Interviewer: A glutamate on a helix sits at the heart of this site on 4a-hydroxytetrahydrobiopterin dehydratase. The target sequence is: MTISAIWRFTGSANTASHSQKVVMILNEQQRKQLLQPLINKGWKMVEGRDAIRKNLQFKNFSEAFGFMTQVAMCAEKMNHHPEWFNVYNKIEVTLSSHDVNGLSERDVELASYIEKLSN

The starting nanobody is: EVQLLESGGGEVQPGGSLRLSCAASGFTFSESSMSWYRQAPGKQREWVSVIFLLGYAFYAESVKGRFTISRDNAKNTLYLQMSSLRAEDTAVYYCTSYTLVNRAANRYVYYWGQGTLVTVKP

Co-folded model of the target and the binder:
Amino acid sequence: MTISAIWRFTGSANTASHSQKVVMILNEQQRKQLLQPLINKGWKMVEGRDAIRKNLQFKNFSEAFGFMTQVAMCAEKMNHHPEWFNVYNKIEVTLSSHDVNGLSERDVELASYIEKLSN
Amino acid sequence: EVQLLESGGGEVQPGGSLRLSCAASGFTFSESSMSWYRQAPGKQREWVSVIFLLGYAFYAESVKGRFTISRDNAKNTLYLQMSSLRAEDTAVYYCTSYTLVNRAANRYVYYWGQGTLVTVKP
């Protein structure tokens, strides 16, 4: 993928758009400005993978499962699902986008929803 | 078939305000994340802001507090309210969408508008 692919236009400025099938891994600016705030809230980069992970703990299983149910419904609406592991009141959530082999805007959106739910 | 049509660009003095609009068609707007990018003469295109399908909005540090992104899913329209404009905000502003085009294949594409010019006079 090159910068020149982003610049192509198919018509006049007011009537046309162009489309590009572009693999959309977060760029460096987006990592500093979208991803870093999540890191500051306890998300961590997974060693050896372009993925983020957070460990969450709830009072009991019912609260953990309720949280997972809410996340699952959002994930299905987004067509973007977490990798996660649950034992009793603990959940390990890992986010990455397999279609781009790394972090995308979808990971940021789902992580942001998780932060809203777990505040 | 997919169209992203920006409008609202123009000339403005420093400290002024503009509202950009982007009319979208040909895809499911409400299931897309929508963004603004900009490119100043001689510079790389930079990300300005994103609004996700759930309504969360994020901003580049250079525009935070001055720009507000919003969307109207009923009108398939993306907005950028720009305030306290500065000379360094002069650029062509592009409306973009990151859109699911094949659910079974989990395939997304990135659509771009043609851009609208914003000029902040010195």
């Amino acid at each position: 993928m090159t910068i020149s692919a982003i610049w192509r236009f198919t018509g006049s400025a007011n009537t046309a758009s162009h489309s590009q099938k572009v693999v959309m891994i977060l760029n460096e600016q987006q990592r500093k400005q979208l991803l870093q705030p999540l890191i500051n809230k306890g998300w961590k980069m997974v060693e050896g993978r372009d993925a983020i992970r957070k460990n969450l703990q709830f009072k009991n299983f019912s609260e953990a499962f309720g949280f997972m149910t809410q996340v699952a419904m959002c994930a299905e609406k987004m067509n973007h699902h977490p990798e996660w592991f649950n034992v009793y009141n603990k959940i390990e959530v890992t986010l990455s986008s397999h279609d781009v082999n790394g972090l995308s805007e979808r990971d940021v959106e789902l992580a942001s929803y998780i932060e809203k739910l777990s505040n | 078939e997919v169209q992203l049509l920006e409008s609202g660009g123009g000339e403005v003095q420093p400290g002024g305000s503009l509202r950009l609009s982007c009319a979208a068609s040909g895809f499911t707007f409400s299931e897309s994340s929508m963004s603004w990018y900009r490119q100043a003469p001689g510079k790389q295109r930079e990300w300005v802001s994103v609004i996700f399908l759930l309504g969360y909005a994020f901003y580049a540090e250079s525009v935070k507090g001055r720009f507000t992104i919003s969307r109207d899913n009923a009108k398939n329209t993306l907005y950028l309210q720009m305030s306290s404009l500065r000379a360094e905000d002069t650029a062509v502003y592009y409306c973009t969408s990151y859109t699911l085009v094949n659910r079974a294949a989990n395939r997304y594409v990135y659509y771009w508008g043609q851009g609208t010019l914003v000029t902040v006079k010195p």

How do they meet?

Designer: That glutamate, target E109, hydrogen-bonds to the backbone of the binder's CDR2 loop, while CDR3 reaches target N79 and R106. All structures and outcomes here are computed, and none has been measured. Each mutant is compared with the template, the best design so far.

Interviewer: What happens with F52H in CDR2 and N106Y in CDR3?

Designer: Predicted affinity is far lower. Binder F52 rests against target E105, V108 and E109, and binder N106 hydrogen-bonds to target N79. The mutant cannot be placed reliably, and this pair alone cannot tell us which substitution is responsible.

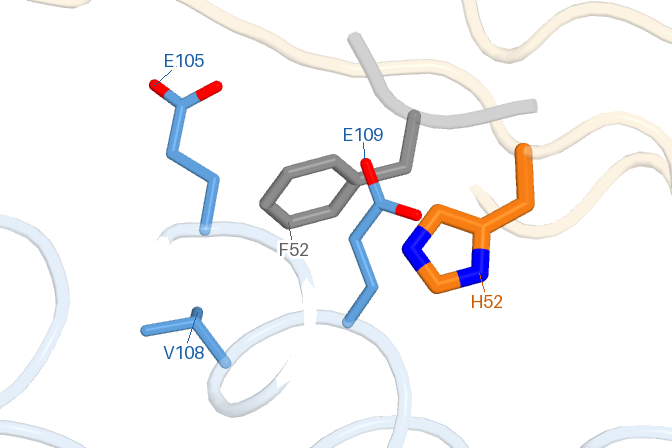
F52H is shown beside target E105, V108 and E109, with the old side chain gray, the new one orange and target residues blue. Here and below, any dashes link polar atoms that lie close in one sampled model; the description keeps to bonds found in a majority of the models.

Interviewer: And Y110F, in CDR3?

Designer: It comes out about level in the prediction, so the template stays. Contact with target M24 persists, while a backbone hydrogen bond to Q20 gives way to contact with V22. Some framework contacts also disappear. The hydroxyl appears dispensable.

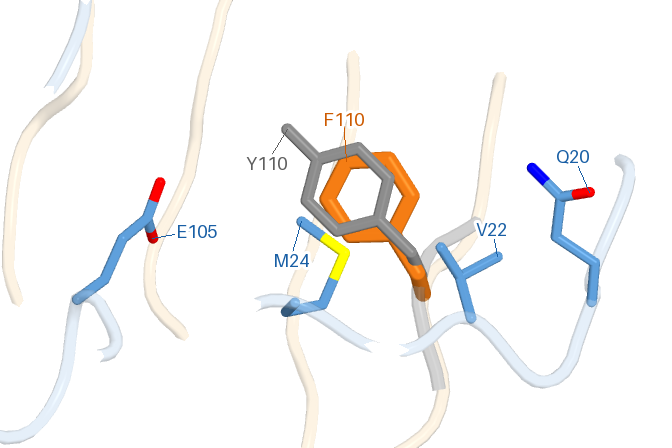
Y110F is shown with target Q20, V22, M24 and E105.

Interviewer: What about L53Q, in CDR2?

Designer: It is predicted to strengthen binding and enters the template. The backbone hydrogen bond to target E109 remains, but leucine's packing against that glutamate goes. A polar amide may suit this charged neighbourhood better than a hydrocarbon.

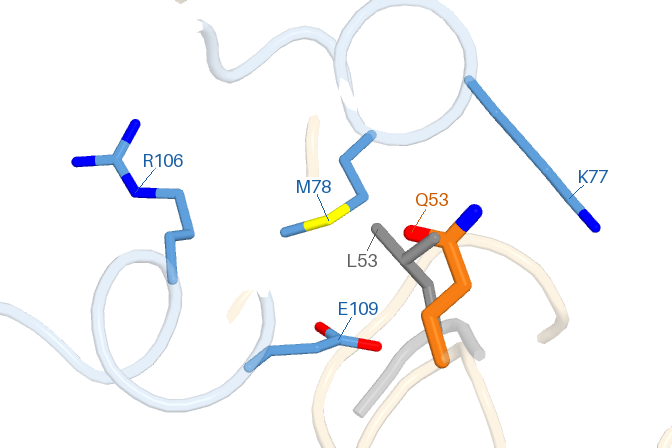
L53Q appears among target K77, M78, R106 and E109.

Interviewer: How does Y108W fare in CDR3?

Designer: Predicted affinity is higher, and the substitution is kept. Tyrosine hydrogen-bonds to the backbone of target M78 and lies against target R106; tryptophan keeps only the arginine contact. Its broader ring may make a better partner for that positive side chain, outweighing the lost bond.

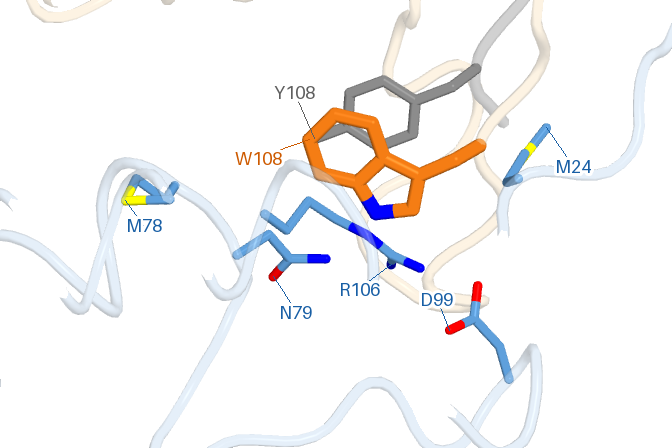
Y108W is drawn with target M24, M78, N79, D99 and R106.

Interviewer: And Y111F, further along that loop?

Designer: Predicted binding is essentially unchanged, so Y111 stays. Tyrosine only grazes target S19 and Q20, and phenylalanine makes no lasting contact, suggesting little is at stake.

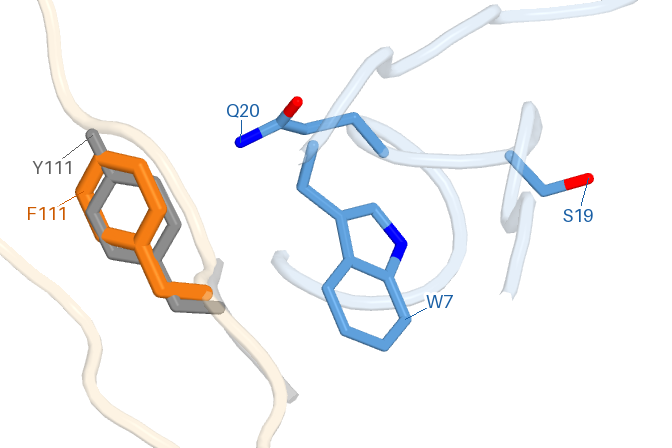
Y111F appears with target W7, S19 and Q20.

Interviewer: What does L54F do in CDR2?

Designer: The prediction is roughly a tie, and L54 remains. Leucine touches target E109 and Y113. With phenylalanine, the binder shifts and the ring meets target C74, K77, M78 and E109, with the backbone bond to E109 intact. One set of contacts seems to substitute for another.

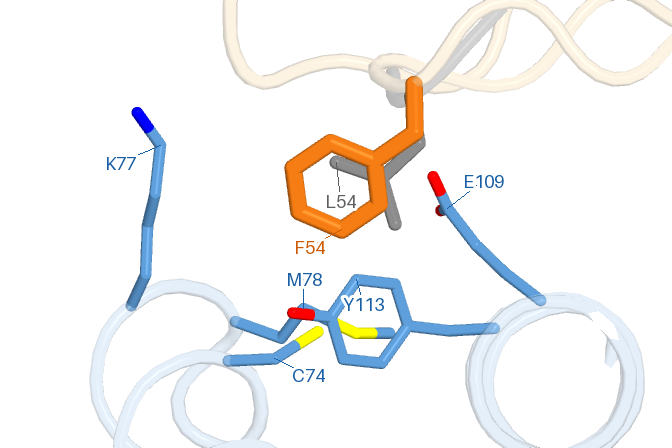
L54F is shown among target C74, K77, M78, E109 and Y113.

Interviewer: What about R103Y, in CDR3?

Designer: It is predicted to destabilize the complex and is dropped. Arginine hydrogen-bonds to target N79 and to the backbone of E76 and K77. Tyrosine merely leans on N79, and binder Y98 also loses its bond to target R106. Arginine's flexible reach and multiple donors probably suit the backbone oxygens near this helix end.

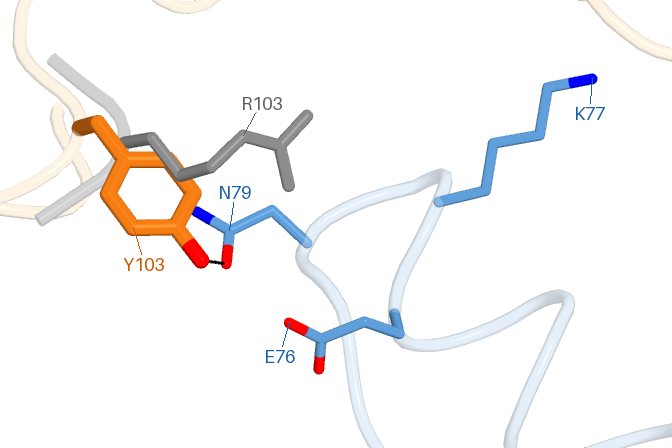
R103Y is drawn beside target E76, K77 and N79.

Interviewer: And Y56F in CDR2 together with Y98L in CDR3?

Designer: The pair comes out ahead in the prediction, and both are carried forward. Binder F56 retains contact with target S112 and Y113 and adds K116. Binder L98 gives up tyrosine's packing against target E105 and R106 and its bond to R106, only brushing V22 and E105. Better packing at 56 or less crowding at 98 could explain it, but neither is isolated.

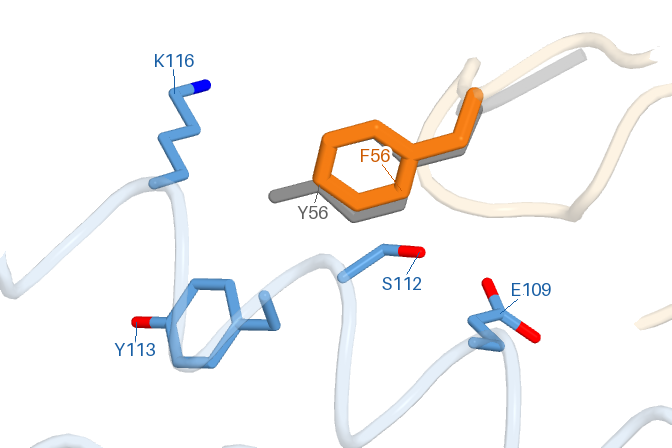
Y56F appears with target E109, S112, Y113 and K116.

Interviewer: How does L54N fare?

Designer: Predicted affinity is lower, so leucine stays. Asparagine hardly reaches target E109 and Y113, and the backbone bond to E109 goes. Binder F56 also loses target Y113, while binder S33 switches from target E105 to E109. Since phenylalanine is tolerated, position 54 seems to need hydrophobic bulk.

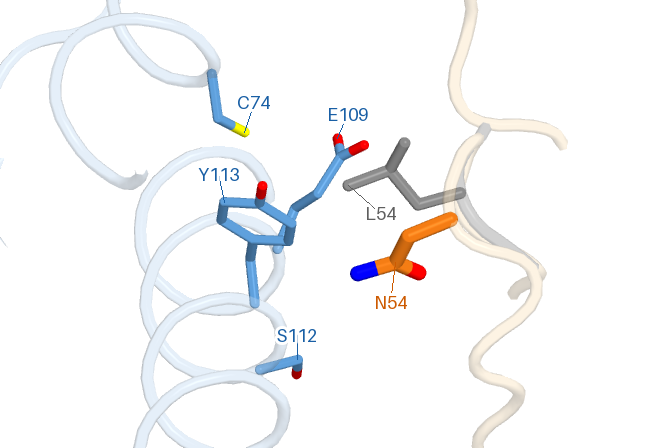
L54N is shown with target C74, E109, S112 and Y113.

Interviewer: What about Q53L?

Designer: This reversal is predicted to weaken binding, and Q53 is retained. Leucine again presses against target E109, with the same backbone bond. Added contact apparently need not help when it puts a nonpolar group beside a charge.

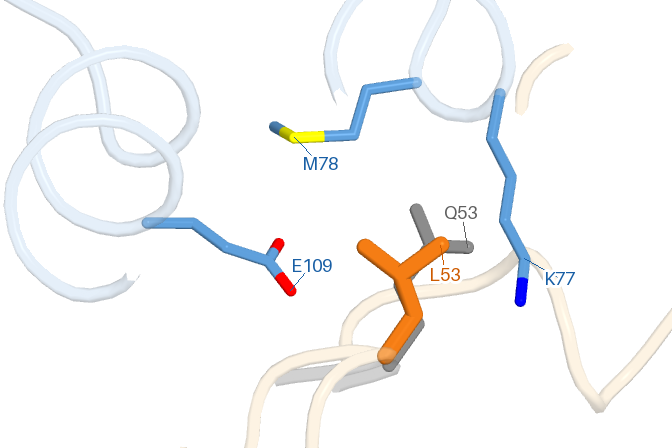
Q53L is drawn beside target K77, M78 and E109.

Interviewer: And Y110L?

Designer: Predicted affinity hardly moves, leaving the template as it is. Tyrosine lies against target V22 and M24, whereas leucine just skims M24 as the binder repositions. A ring seems optional here.

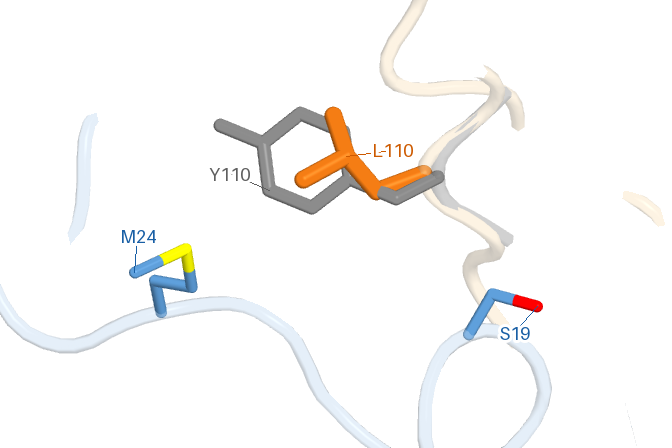
Y110L appears with target S19 and M24, with the old binder laid onto the new pose.

Interviewer: What happens when F52H is paired with R107N in CDR3?

Designer: That mutant comes out far behind in the prediction and is dropped. Histidine keeps contact with target V108 and E109 but loses E105. Binder R107 only grazes target K21, and asparagine finds no steady partner. The more polar ring at 52 is the likelier cause, though the pair alone cannot establish that.

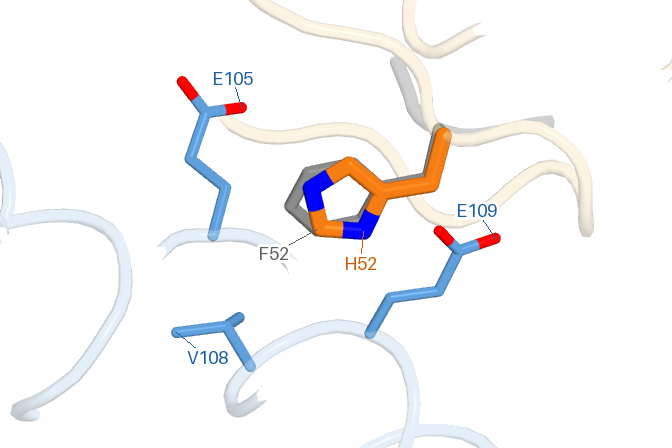
F52H is shown against target E105, V108 and E109.

Interviewer: What does L100Y do in CDR3?

Designer: It is predicted to weaken binding, so L100 stays. Both side chains touch target N79, and tyrosine adds a hydrogen bond to it. However, binder R103 loses its backbone bond to N79 and its bond to the backbone of target K77. The larger ring may disturb a more valuable neighbour.

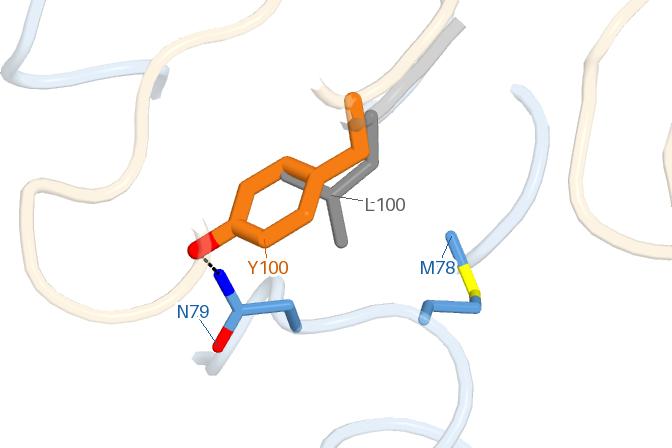
L100Y is drawn with target M78 and N79.

Interviewer: And R107N alone?

Designer: It is about neutral in the prediction and is not adopted. The faint contact with target K21 vanishes and the binder shifts, its L4 gaining a backbone bond to target S17 and its V109 meeting target S19. This points to F52H as the source of the large loss when the two are paired.

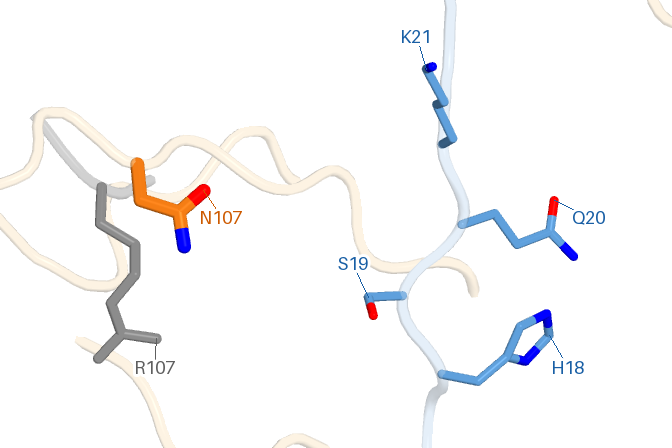
R107N appears with target H18, S19, Q20 and K21.

Interviewer: What about F52M?

Designer: It is predicted to stabilize the complex and joins the template. Like phenylalanine, methionine contacts target E105, V108 and E109, while binder F56 trades target K116 for E109. A flexible, nonpolar chain may fit the valine and the glutamates' carbon stems better than either ring.

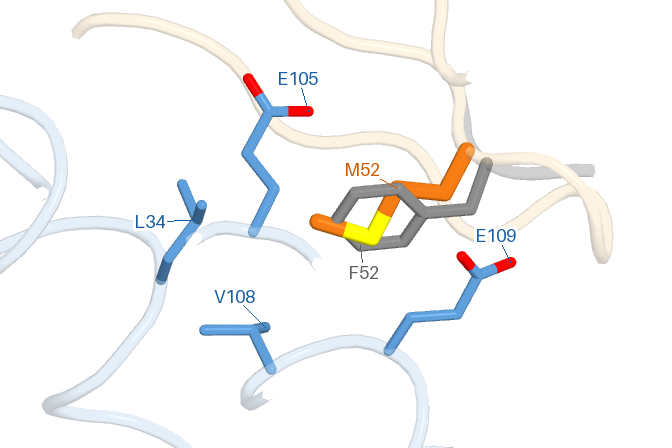
F52M is shown among target L34, E105, V108 and E109.

Interviewer: Which design is best overall?

Designer: The one carrying F52M, L53Q, Y56F, Y98L and Y108W, which comes out far ahead of the start in the prediction, with a confidently modelled interface. Its sequence is: EVQLLESGGGEVQPGGSLRLSCAASGFTFSESSMSWYRQAPGKQREWVSVIMQLGFAFYAESVKGRFTISRDNAKNTLYLQMSSLRAEDTAVYYCTSLTLVNRAANRWVYYWGQGTLVTVKP

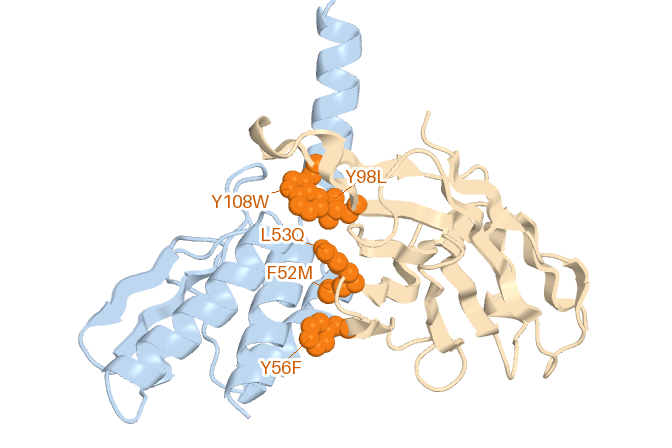
The whole final complex shows the target pale blue, the binder pale orange and side chains that differ from the start as orange spheres.

Interviewer: What does this target want from a binder?

Designer: The predictions favor a CDR2 whose backbone bonds to target E109, with methionine at 52, glutamine at 53 and a sizeable hydrophobic residue at 54. In CDR3, they favor tryptophan at 108 against target R106, and arginine at 103 with leucine at 100 around target N79. Binder F56 and L98 are supported only as a pair. Framework Y37 and W47 also meet the target around Q30, though neither is varied.

Binder positions 107, 110 and 111 tolerate the substitutions tried. The predictions argue against histidine at 52, leucine at 53, asparagine at 54, and tyrosine at 100 or 103, where it costs hydrogen bonds made by binder R103.